Biochemist: The target is the molybdopterin synthase sulfur carrier subunit from the Bacteroidota/Chlorobiota group: MKITLRLFSVARDLAGFREQTMEIPAGSRAANILEILQDRNPKFAEWQHAVRIAVNQEYVSNDHPLHDGDDVAVIPPVSGG

The starting nanobody, numbered sequentially, is: DVQLVESGGGLVQPGGSLRLSCAASGDIFSIYAMGWYRQAPGKQRELVATIYKRGSINYADSVKGRFTISRDNAKNTVYLQMNSLRPEDTAVYYCNAFLDVSPLYLKIYWGQGTLVTVSS

Backbone model:
Amino acid sequence: MKITLRLFSVARDLAGFREQTMEIPAGSRAANILEILQDRNPKFAEWQHAVRIAVNQEYVSNDHPLHDGDDVAVIPPVSGG
Amino acid sequence: DVQLVESGGGLVQPGGSLRLSCAASGDIFSIYAMGWYRQAPGKQRELVATIYKRGSINYADSVKGRFTISRDNAKNTVYLQMNSLRPEDTAVYYCNAFLDVSPLYLKIYWGQGTLVTVSS
């Protein structure tokens, strides 16, 4: 399934991109995005409890299911810069 | 490039079991997830199970409790143990791998498929 992934602040810096359309496994949840990012750059592990996930402009829990066409944002804490 | 080779398909009676294998070779270090999908005649390809590199697993509801996905990291091989098989499980089963090969490229590689026929 295809999603649009948007990364802000430190998340963008660690991942090396700001926005990307990506194919992920069907049935993926919000937490799986953090898992993929941690695999790309292990330093994401230091941030995984601090970042928040928004899907279609609404904050969601880590177990929130993703669907084809979702707009997913990874948002670090505003003061954690 | 990555190559995926499925094996283990065949003909089995309802209630039987099969174990599918998918061996990955090539530039496999960028694989972040592998999975099994299936396609019955006249249907769209559907998820069966996914296993992520870090250990998370997702199953389709239709197979939960009957199928188990597992991975042998030493062999770069993913398995699908299929128990309590039903005629509706008849399909070509495809292995796939999701790769993060560059900052701008995410790729999916597919195997050629292995046929599973469940027939009374």

Structural biologist: All structures and binding effects here come from computation rather than measurement.

Biochemist: What do the nanobody swaps I57K, F98T and Y105R do?

Structural biologist: They are expected to hurt, so the starting design remains the incumbent. The ring of F98 in CDR3 rests against target E23, I24 and P25, a stretch threonine is probably too small to cover. The mutant cannot be placed reliably, though, so the cause is uncertain.

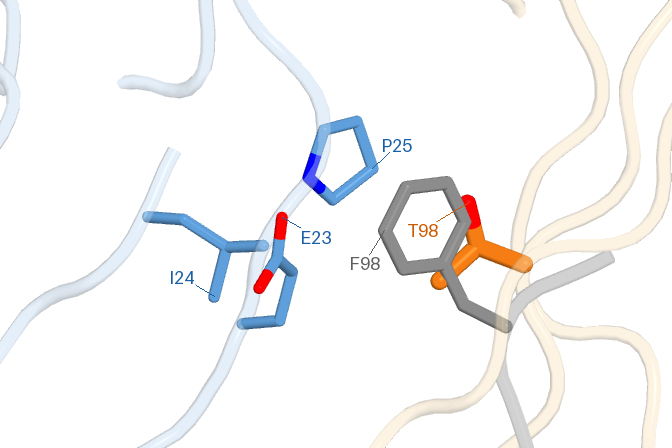
F98T beside target E23, I24 and P25, with the old side chain gray, the new one orange and target residues blue. Throughout, dashed lines are the polar contacts of just the one model drawn; the text goes by what most predictions agree on, which may be fewer bonds.

Biochemist: How about Y32V, Y52F, F98Y and Y105R?

Structural biologist: Computed binding goes up, and all four carry forward. In CDR1, V32 trades tyrosine's contacts with target E23 and I36 for one with D39. In CDR2, F52 loses a hydrogen bond to target S28 but still meets P25, N32 and I36. Y98 preserves the aromatic contacts, while R105 has no lasting partner. The nanobody's L104 gains target F17 and R40, so better nonpolar packing may contribute.

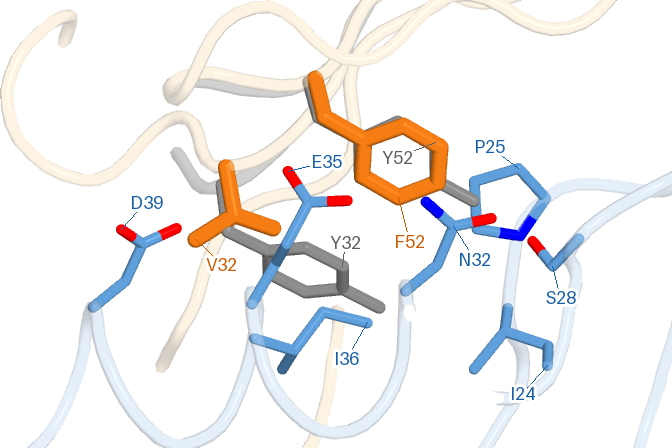
Y52F and Y32V with target P25, S28, N32, I36 and D39.

Biochemist: And F52L, K53Y, R54F and G55S, all in CDR2?

Structural biologist: That mutant is predicted to weaken binding sharply and is dropped. No dependable structure emerges. It removes the ring lying against the target's helix and two positive charges near target Q38 and D39, and either loss could be costly on this acidic surface.

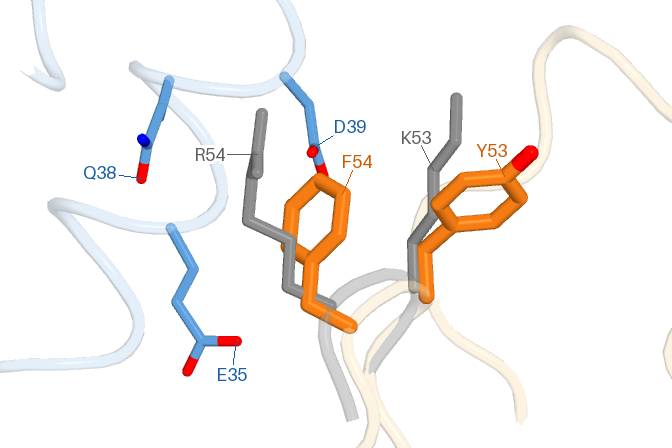
R54F and K53Y overlaid on the incumbent's pose, near target E35, Q38 and D39.

Biochemist: What happens with S56R and P103D?

Structural biologist: They are predicted to be deleterious, and the incumbent stays. R56 turns serine's hydrogen bond with target E35 into a salt bridge, and D103 forms another with target R40. These contacts don't explain the decline, although exposed charge pairs often gain little over contact with water.

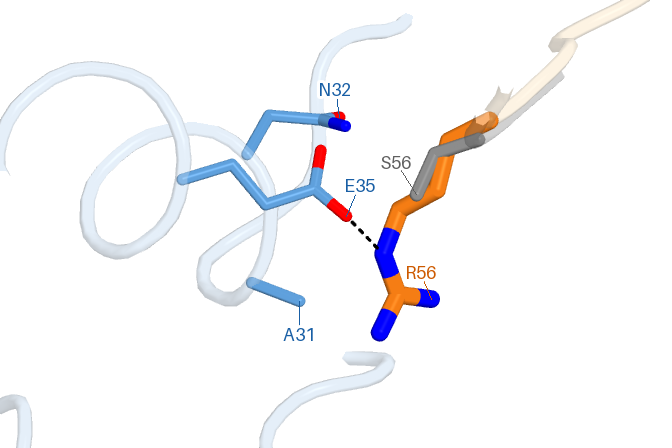
S56R near target A31, N32 and E35.

Biochemist: What about K53R with S102A?

Structural biologist: The pair is expected to help and joins the incumbent. R53 lies against target D39 as lysine does, and A102, like serine, only grazes target R40. Arginine's broader charged group may suit the aspartate, but the contacts show no clear reason.

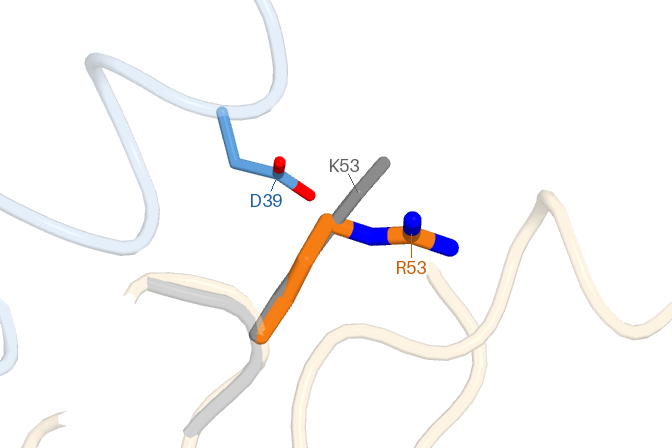
K53R beside target D39.

Biochemist: How do N58Q, Y98V, R105K and L106V fare?

Structural biologist: Computed binding goes down steeply, so none is kept. In the incumbent, N58 hydrogen-bonds to target N32 and the G27 backbone, while Y98 and L106 both contact target I24. Lengthening the amide and shrinking both hydrophobic residues could spoil that fit, but the mutant's placement is too uncertain to tell.

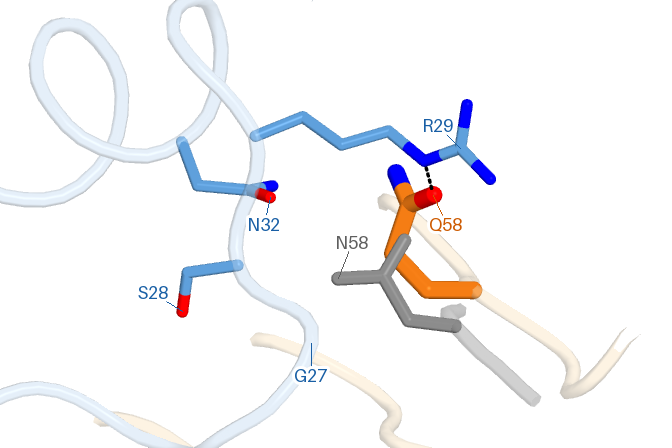
N58Q near target G27, S28, R29 and N32.

Biochemist: What do you get from I28T, R53K and P103K?

Structural biologist: They are predicted to be neutral, leaving the incumbent in place. T28 stays off the target, and K53 still meets target D39. Where proline makes only glancing contact, K103 reaches target F17 and R40 and hydrogen-bonds to Q20 through its backbone. The nanobody's L106 loses target I24, so gains and losses may cancel.

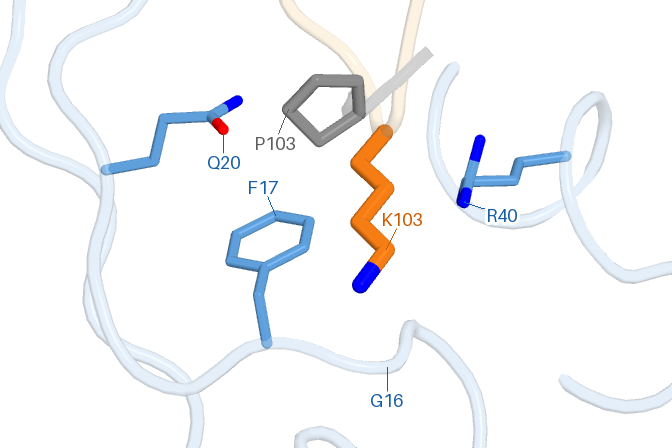
P103K with target G16, F17, Q20 and R40.

Biochemist: And N58H with A102V?

Structural biologist: This mutant is predicted to weaken binding and is set aside. H58 hydrogen-bonds to target R29 and N32 but gives up asparagine's bond to the G27 backbone. V102 just brushes target R40, as alanine does. The extra bulk may fit poorly at either position.

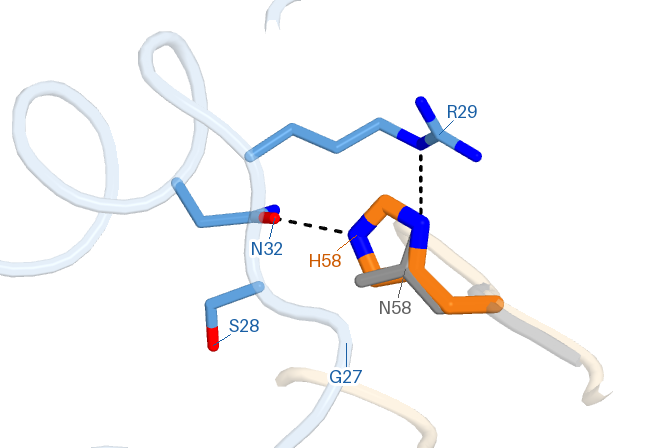
N58H beside target G27, S28, R29 and N32.

Biochemist: What is the effect of S56G and I57T?

Structural biologist: They are expected to hurt, so the incumbent holds. Glycine lacks serine's hydroxyl and loses the hydrogen bond to target E35, a plausible cause. Neither isoleucine nor threonine at 57 engages the target steadily.

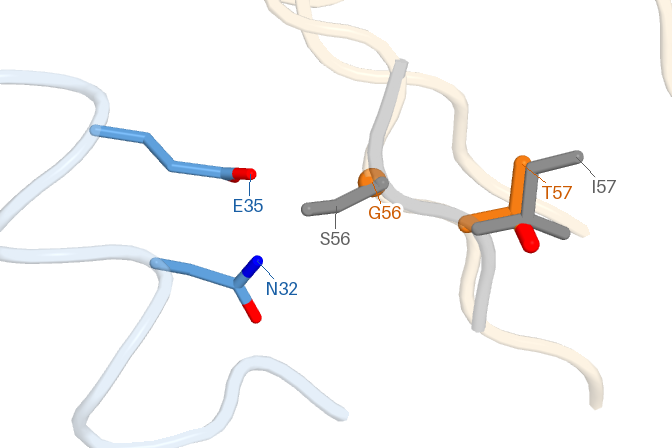
S56G and I57T near target N32 and E35.

Biochemist: How does M34T with A102G come out?

Structural biologist: It is predicted to be strongly deleterious and is discarded. G102 gains a backbone hydrogen bond to target R40, while the nanobody's L106 loses target I24. Position 34 has no steady target contact either way, but it usually points into the nanobody's core. Threonine might undermine the loops' support, or glycine might loosen CDR3.

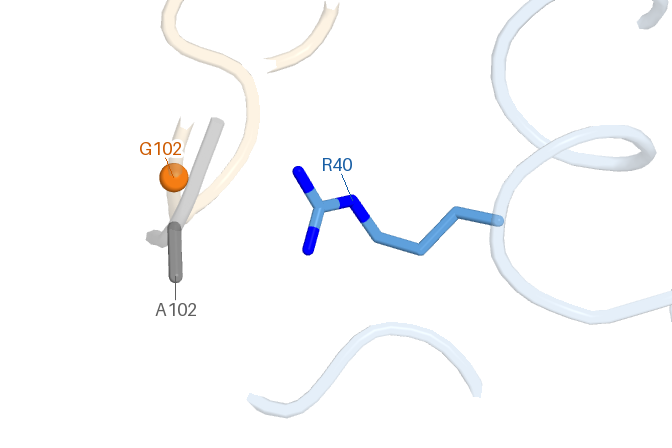
A102G beside target R40.

Biochemist: What about V32L, K107R and I108V?

Structural biologist: Computed binding goes down, and the incumbent is unchanged. L32 makes fuller contact with target D39, though a nonpolar group offers a carboxylate little. Position 107 stays clear of the target. The shorter V108 nearly loses isoleucine's contact with target E23, which may contribute.

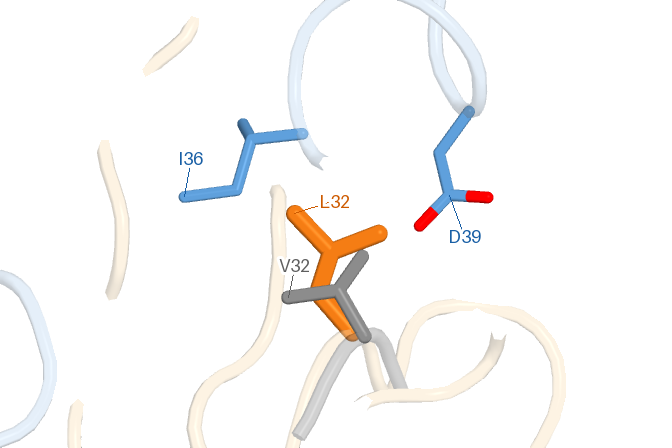
V32L near target I36 and D39.

Biochemist: And I28T, A33V and P103K?

Structural biologist: These are predicted to strengthen binding, giving a new incumbent. V33 settles against target P25, which alanine only skims. K103 again meets target F17 and Q20, and T28 remains uninvolved. The nanobody's S56 gains a backbone hydrogen bond to target E35, although its framework loses target A26 and its F52 loses P25. Compared with the neutral mutant, this one both adds V33 and retains R53, so either could make the difference.

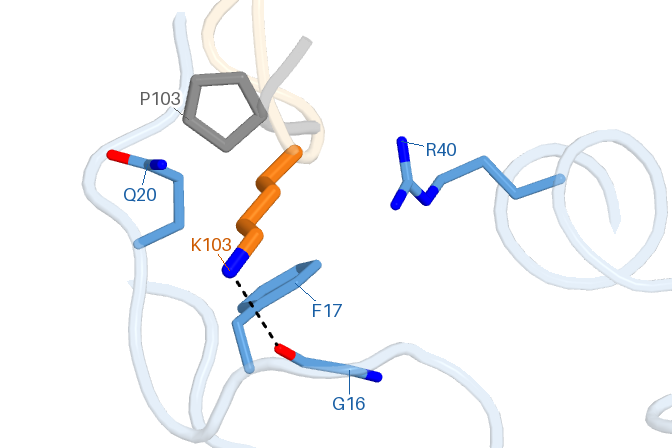
P103K among target G16, F17, Q20 and R40.

Biochemist: What do S56G and I57T do on this background?

Structural biologist: Here they are predicted to be beneficial, and both are kept. Position 56 now holds target E35 through its backbone, a bond that survives in glycine, and T57 lightly touches target R29. That backbone bond may make the hydroxyl dispensable, which would explain why the same swaps are expected to hurt the earlier design.

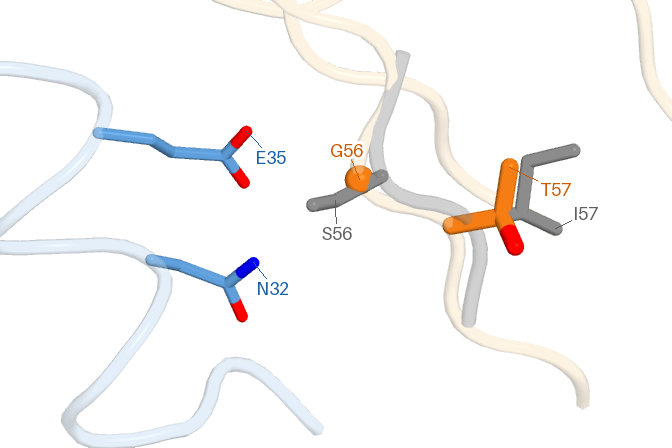
S56G and I57T with target N32 and E35.

Biochemist: How about R53G, Y98I, D100P and L104V?

Structural biologist: They are expected to hurt badly and are not adopted. The mutant has no trustworthy bound arrangement. It removes the groups forming salt bridges from R53 to target D39 and from D100 to target R40, along with the ring at 98. It also shortens L104, which nestles among target F17, M22, I36 and R40. Any of these could matter.

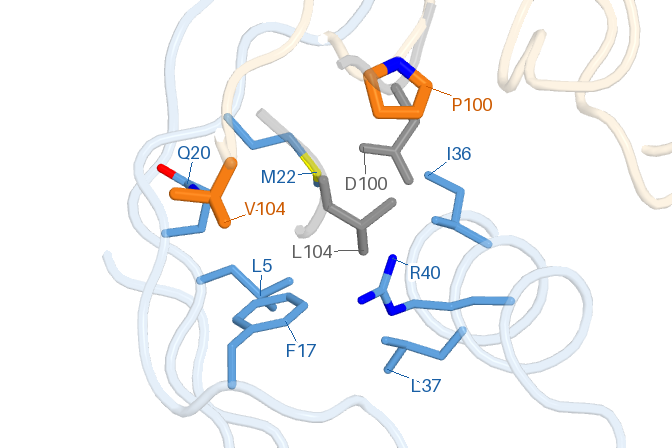
L104V and D100P overlaid on the incumbent's pose, near target F17, M22, I36 and R40.

Biochemist: What happens with N58Q, Y98L and I108N?

Structural biologist: Computed binding goes down a long way, so the incumbent stands. With no reliable placement, I can only infer why. Glutamine may overshoot N58's partners, target R29 and N32, while leucine and asparagine may poorly replace Y98 and I108 around target E23.

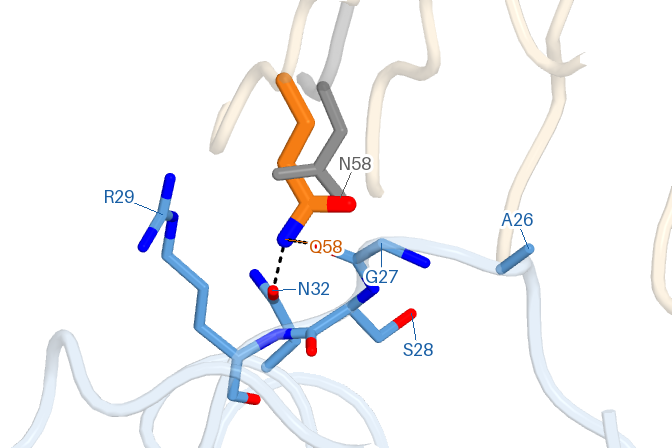
N58Q near target G27, R29 and N32.

Biochemist: And Y98Q with I108V?

Structural biologist: The pair is predicted to weaken binding greatly and is rejected. Q98 keeps target P25 but loses E23 and I24, and V108 also lets go of E23. Together they leave this strand largely uncovered, which a new backbone hydrogen bond from the nanobody's L104 to target E23 apparently cannot offset.

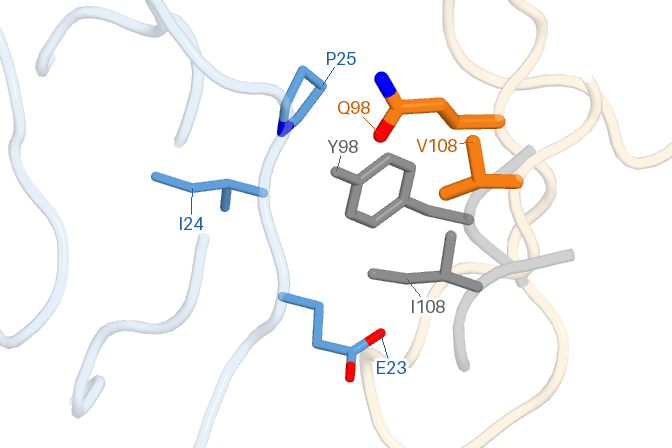
Y98Q and I108V beside target E23, I24 and P25.

Biochemist: Which design is best overall?

Structural biologist: The incumbent, carrying I28T, Y32V, A33V, Y52F, K53R, S56G, I57T, F98Y, S102A, P103K and Y105R. Its interface is confidently modelled, and its predicted binding is far better than the starting design's.

Its sequence is: DVQLVESGGGLVQPGGSLRLSCAASGDTFSIVVMGWYRQAPGKQRELVATIFRRGGTNYADSVKGRFTISRDNAKNTVYLQMNSLRPEDTAVYYCNAYLDVAKLRLKIYWGQGTLVTVSS

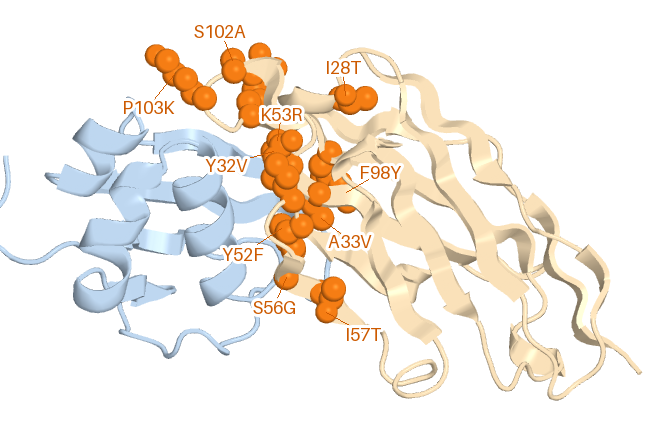
The final complex, with the target pale blue, the nanobody pale orange and side chains that differ from the start as orange spheres.

Biochemist: So what does this target want from a binder?

Structural biologist: The predictions favor an aromatic ring at nanobody position 98 across target E23 to P25, with I108 alongside and V33 against P25. They favor F52 and V32 against the target's helix at I36, and L104 and L106 on the nonpolar surface around target M22. Charged and polar groups complete the fit: R53 and R54 near target D39, D100 opposite target R40, and N58 bonding to target R29 and N32. Backbone hydrogen bonds link G56 to target E35 and K103 to target Q20.

They argue against losing the ring at 98, shortening I108, enlarging N58 or stripping CDR2's positive charges, though every such swap comes with others, so individual blame is inferred. Extra salt bridges are no guarantee of better computed binding, and glycine at 56 is favored only where the backbone already reaches target E35.